# Mutating a minibinder against an archaeal Lon protease domain

The target is the proteolytic domain of the archaeal Lon protease from Methanothermobacter thermautotrophicus.

Target sequence: GGEVGRVNGLAIIGDRSGIILPIAAEAAPAQSKEEGRIIATGKLGEIAREAVQNVSALIKKYTGTDISNYDIHIQFLQAYDGVEGDSASVSVATAVISALEEIPVDQSVALTGSLSIRGDVLPVGGVTGKIEAAAEAGIRKVLIPASNMGDVMIEKKYEDMVEIVPVETLGDVLEHALIG

Starting minibinder sequence: SELRRKVDELMRELKEIAENLDSPDVEEDLRRIKEALDELAPVLDRFDGRLRIKFMIAYDKYEQAVRKVRELRARR

The two are predicted to dock like this:
């Protein structure tokens, strides 16, 4: 089904183990214009805050919304020690856009990728482990950076469990992740 | 929903172009698509967020296609 503001991100914990890293975002108008705050909790909160700030122009491009007018709350729904965070920025951006526009995110989709300020989805580490973890969790479609396709070496048992979709831009991610 | 049909048509055309960047018609097709995008851009603020996002996705695909065609032409 779909849930507004909730994204199944993918991360590596420890050496090479993939995990689902659910992210929730809520957005509400700020008390005063241009005084909106980005409030992110959990061990990855600072990374999430920085990601939203870095891509605020992209968010405005897609939504028409100036995030400085909104209080945006971001929560990583599971706490894990040792989670690498540089691959969460595309997931955070997607969750925030979903919350701002009240468009559900497909919960059978998981995604990973580092997002540039221009909207390109950059390669990340651990894509094999991330895909296998998504398959084990019942995810049907995994979005990974197109530049990582050469890194995919999943075990044969996972080949029919999950569709792997290469993405190049935030637009590609939104096309596959948002319902409607 | 004439606007939704136009955006959906652009999305379909852009997907076909992305699958056949070698087509001899590709530059003319991209020019036609740019004109359609430019006609729609001034009225975007009057439509819901889902359609705005879909339009912006189409614009991204257009820009990607232009860049990829230029790269292919430079290699020949």

All structures and mutation effects described here are computed predictions, not measurements.

## I53F

If I53F were made, binding to the target would probably be severely compromised. In the starting design, I53 on the binder's third helix packs against target Y62, E101, L174 and L178. With phenylalanine, no reliable bound arrangement emerges, which suggests that this largely hydrophobic patch cannot accommodate a rigid aromatic ring. The starting sequence remains the working design.

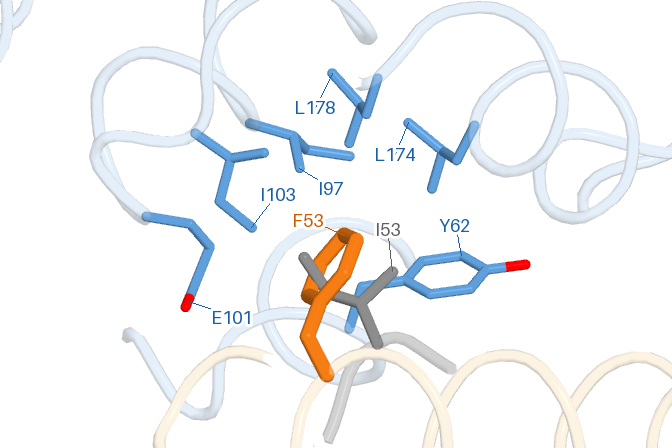
I53F near target Y62, E101, L174 and L178, with the old side chain in gray, the new one in orange and target residues in blue. Throughout, dashed lines are the polar contacts of just the one model drawn; the text goes by what most predictions agree on, which may be fewer bonds.

## I53V/Y59H

With I53V/Y59H, the predicted complex seems more tightly bound. Valine keeps isoleucine's branched shape but is one carbon smaller, and it trades the earlier partners for target I103. Binder position 59 has no consistent target contact as either tyrosine or histidine. Nearby, binder R50 gains a hydrogen bond to the backbone of target E102, while binder D60 loses its hydrogen bond to target Y62 and binder K61 its salt bridge to target D172.

The smaller side chain may let the helix settle differently, although neither mutation is tested alone. Both enter the working design.

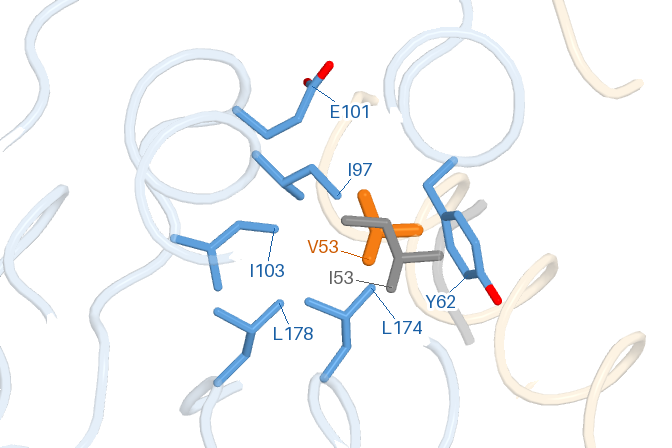
I53V beside target Y62, E101, I103, L174 and L178.

## I57K/R67G

The complex bearing I57K/R67G is likely much looser than with the working design. Binder I57 normally rests against target L174 and E175, whereas binder R67 only grazes target T169. The candidate has no dependable docked structure. Lysine may put a charge where a hydrophobic group is needed, and glycine may weaken the helix, but these effects cannot be separated. Neither mutation is kept.

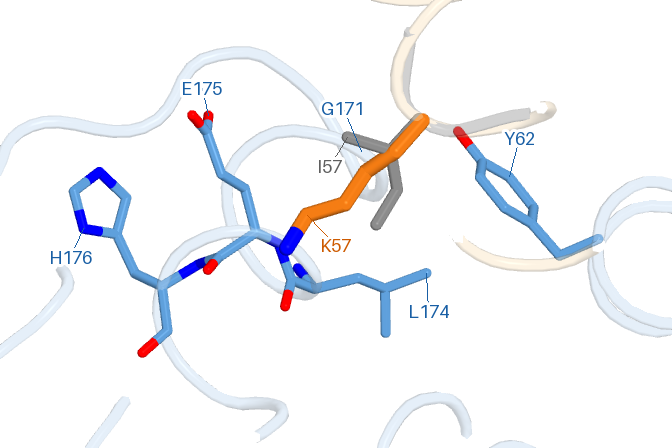
I57K, overlaid on the earlier design's pose, near target G171, L174 and E175.

## Q64M

The binding outlook for Q64M is likely negative. The amide of binder Q64 hydrogen-bonds to target T169 and D172, while methionine merely packs against target E168. Binder D60 also shifts, leaving target T169 for target K61 and Y62. A nonpolar side chain appears to be a poor substitute when nothing else takes over these hydrogen bonds, and Q64 stays.

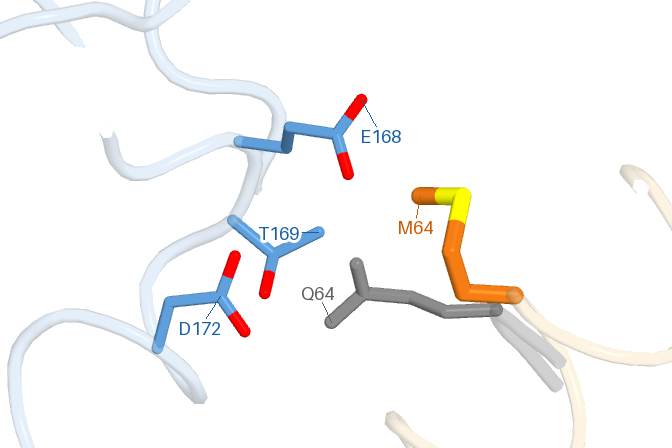
Q64M near target E168, T169 and D172.

## G49K

As a variant of the working design, G49K is predicted to be a far weaker binder. Binder G49 lies just within reach of target E101. Lysine packs against that glutamate, but no salt bridge appears despite the opposite charges. The contacts do not explain so large a loss; the site may need glycine's small size or backbone freedom. G49 is retained.

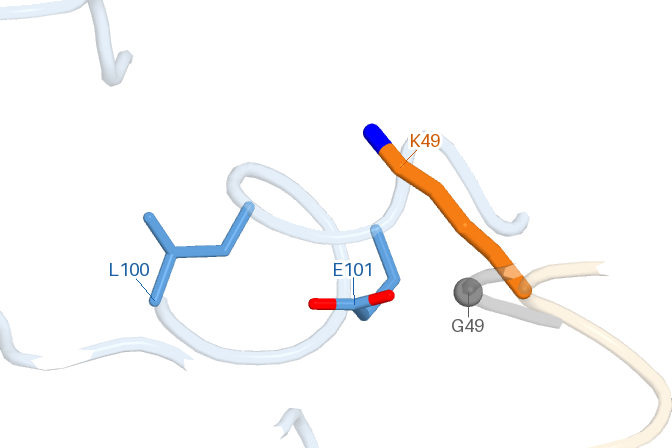
G49K beside target L100 and E101.

## R52Y/K61M

For the R52Y/K61M candidate, the predicted strength of binding shrinks sharply. At binder position 52, tyrosine keeps arginine's packing against target T63 and G64 and adds target Y62. At binder position 61, methionine gives up lysine's salt bridge to target E175 and finds no lasting partner.

The pair removes two positive charges facing an acidic surface, which plausibly outweighs the added packing. Both mutations are dropped.

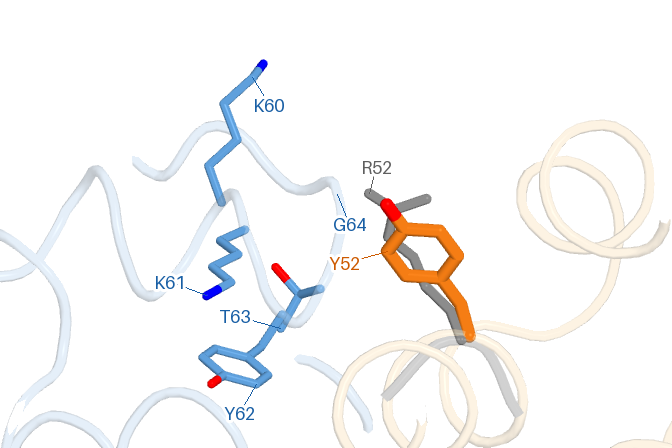
R52Y near target Y62, T63 and G64.

## V53A

If V53A were made, binding would probably be badly impaired. Binder V53 packs against target I103, and trimming it to a methyl group leaves no convincing model of the complex. Taken with I53F, this suggests a narrow size window, with alanine too small and phenylalanine too large. Valine stays.

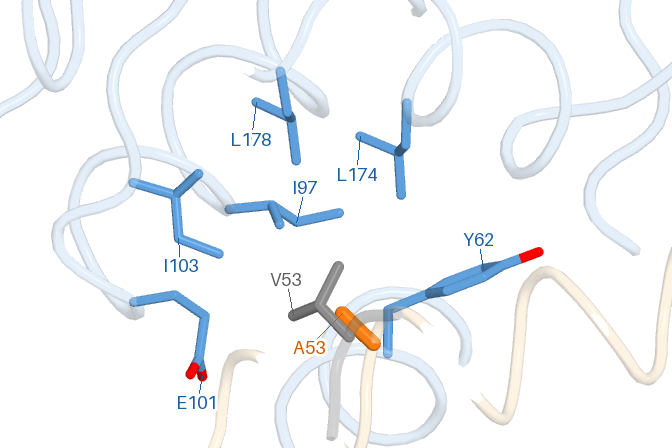
V53A near target Y62, E101, I103 and L174.

## D60N/Q64G

With D60N/Q64G, the modelled complex seems about as tightly bound as before. Binder D60 hydrogen-bonds to target T169 but sits close to the like charge of target D172. Neutral asparagine hydrogen-bonds to both and packs against target G171. Glycine, meanwhile, gives up the bonds that binder Q64 makes to those same partners, and binder K68 loses its salt bridge to target E168.

N60 may be taking over the role of Q64, so that gains and losses cancel. The working design is unchanged.

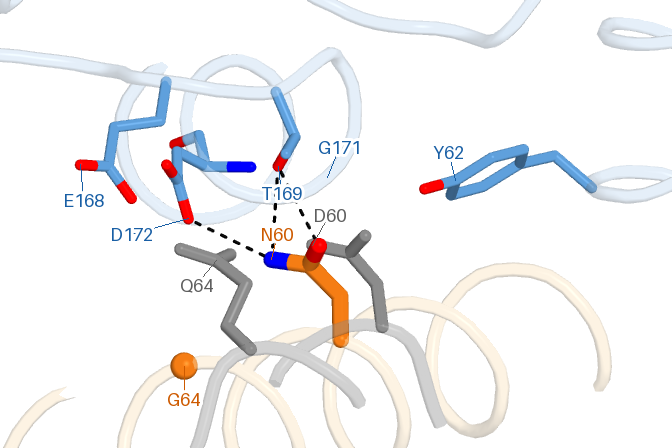
D60N/Q64G near target E168, T169, G171 and D172.

## G49I/R50Q

The complex bearing G49I/R50Q is likely far looser than with the working design. Before mutation, binder G49 skims target E101, and binder R50 packs against target I103 while hydrogen-bonding to the backbone of target E102. Afterwards, the binder has no well-defined placement. The result echoes G49K, but shortening and neutralizing position 50 could also contribute. The pair is set aside.

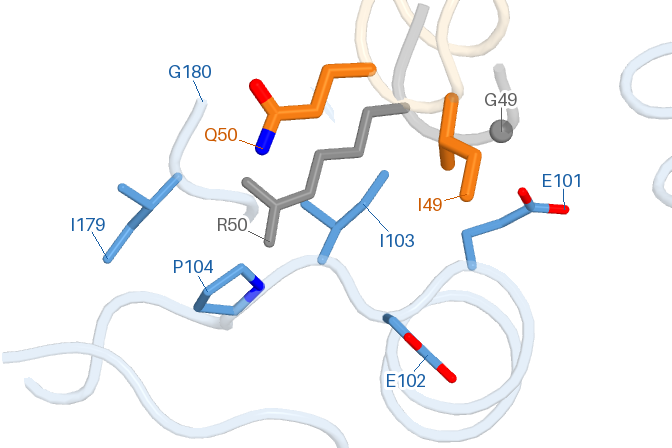
G49I/R50Q beside target E101, E102 and I103.

## R50H/V53Y

The binding outlook for R50H/V53Y is likely strongly negative. Histidine at binder position 50 still packs against target I103 but loses arginine's hydrogen bond to the target E102 backbone. Tyrosine at 53 keeps valine's contact with target I103, adds target L178 and hydrogen-bonds to the backbone of target G180.

New contacts need not mean a better fit. Binder D60 changes partners further along the helix, hinting that the ring displaces it, though R50H may share the blame. Neither mutation is adopted.

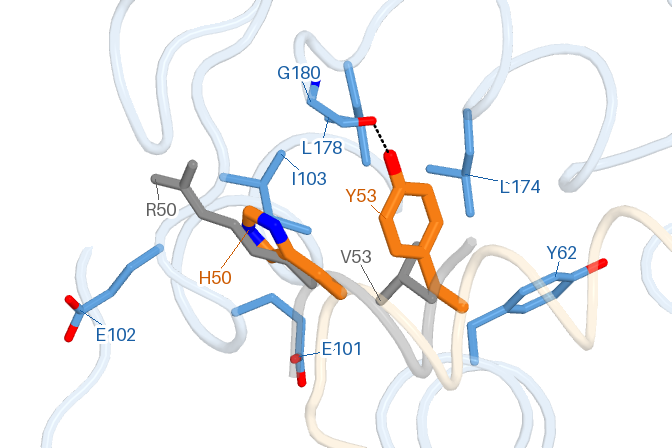
R50H/V53Y near target E102, I103, L178 and G180.

## R52N/V53Y

As a variant of the working design, R52N/V53Y is expected to bind much more weakly. Binder R52 ordinarily lies against target T63 and G64, and binder V53 against target I103, but this candidate cannot be placed on the target with confidence. Another aromatic ring at 53 fits the idea of a size limit, while the separate effect of the short, neutral asparagine is unknown. The pair is discarded.

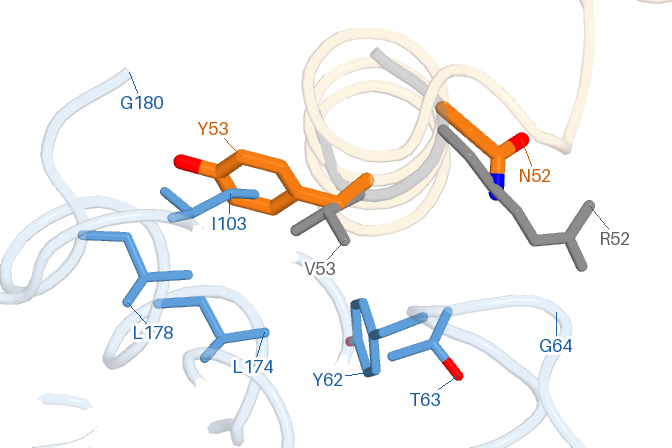
R52N/V53Y near target T63, G64, I103 and L178.

## D60M

For the D60M candidate, the predicted strength of binding grows. Replacing binder D60 sacrifices a hydrogen bond to target T169 but removes the negative charge beside target D172. Methionine's long, flexible side chain packs against target Y62, G119 and L170, so the gain plausibly combines hydrophobic packing with relief from repulsion.

Elsewhere, binder L44 meets target T63, binder R52 forms a salt bridge with target E101, and binder R50 releases the target E102 backbone. D60M joins the working design.

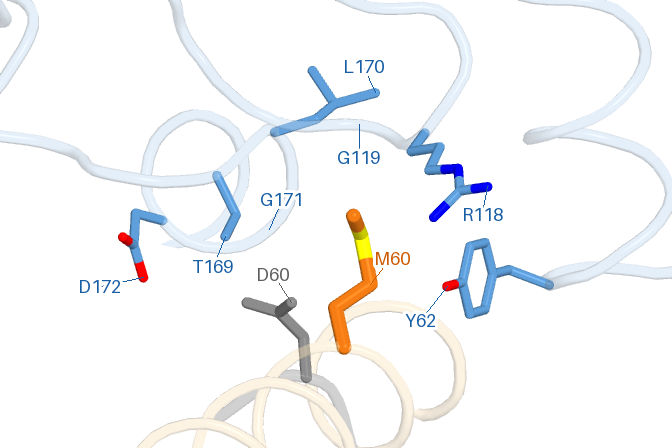
D60M among target Y62, G119, T169, L170 and D172.

## R52Q

If R52Q were made, binding would probably be compromised. Binder R52 now both packs against target T63 and pairs with target E101. The shorter, uncharged glutamine only brushes these residues and target Y62 and T65. Reach and positive charge both seem useful here, and arginine stays.

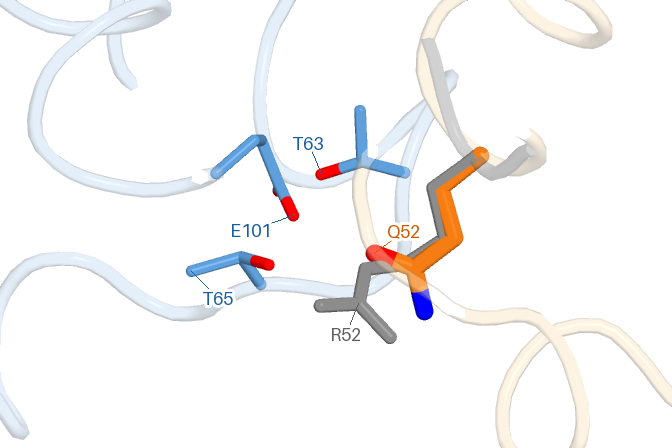
R52Q near target T63, T65 and E101.

## R50K/M60L

With R50K/M60L, the predicted complex seems much more loosely bound. Lysine at binder position 50 preserves packing against target I103 but not the hydrogen bond that arginine now makes to the backbone of target I179. Leucine at 60 retains target Y62 and L170 but, unlike methionine, misses target G119. Either loss could matter, so these conservative-looking mutations are both left behind.

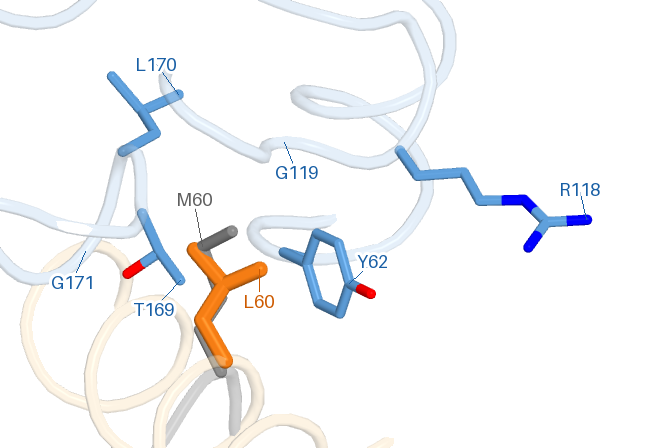
M60L near target Y62, G119 and L170.

## L44T/R52K

The complex bearing L44T/R52K is likely little different in strength from that of the working design. In a binder loop, T44 replaces leucine's packing against target T63 with a hydrogen bond to that residue's backbone. Binder K52 still packs against target T63 but lacks arginine's salt bridge to target E101. The new bond may offset that loss, or a long, positive side chain may suffice. The working design stays as it is.

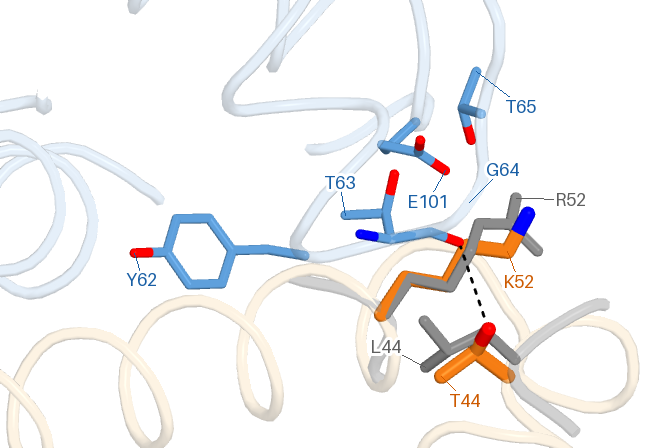
L44T/R52K near target T63, G64 and E101.

## R52Y

The binding outlook for R52Y alone is likely very negative. In place of binder R52, which lies against target T63 and pairs with target E101, tyrosine yields no trustworthy bound structure. A bulky, neutral ring appears unsuited to this polar site. R52Y may therefore have contributed to the earlier R52Y/K61M result, although that design lacked M60. Arginine is kept.

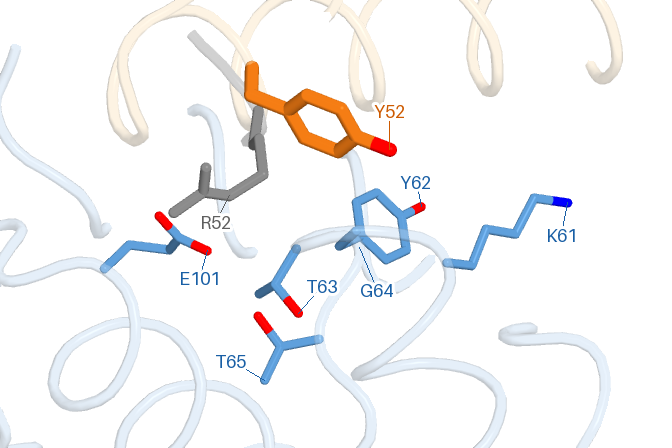
R52Y near target Y62, T63, G64 and E101.

## What the target asks of a binder

The best design carries I53V/Y59H/D60M. Its complex is modelled with confidence, and it is predicted to bind far better than the starting design.

Final sequence: SELRRKVDELMRELKEIAENLDSPDVEEDLRRIKEALDELAPVLDRFDGRLRVKFMIAHMKYEQAVRKVRELRARR

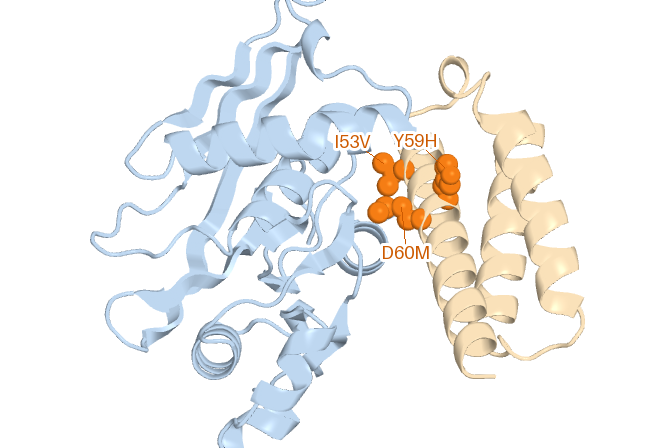
The final complex, with the target in pale blue, the binder in pale orange and side chains that differ from the start as orange spheres.

The predictions favor a binder whose third helix presents a fitted hydrophobic face. Binder V53 meets target E101 and I103, while binder M56, I57 and M60 cover the surface around target Y62, L170 and L174. Position 53 appears to need a modest, branched side chain, and position 60 does better with methionine than with aspartate. Binder H59 also ends up against target Y62, though its own contribution is untested.

Around this face, the predictions favor long polar and charged side chains. Binder R50 reaches the target I179 backbone, and binder R52 pairs with target E101. Binder K15 and K61 pair with target E175, binder R67 with target D120, and binder Q64 and K68 engage target E168. Binder E63 complements target K61. Several of these roles rest on modelled contacts alone.

The predictions argue against aromatic rings at binder positions 52 and 53, alanine at 53, glutamine at 52, methionine at 64 and replacing G49 with a large side chain. Changes to binder R50, I57 and K61 also fare poorly, but only paired mutations support that caution.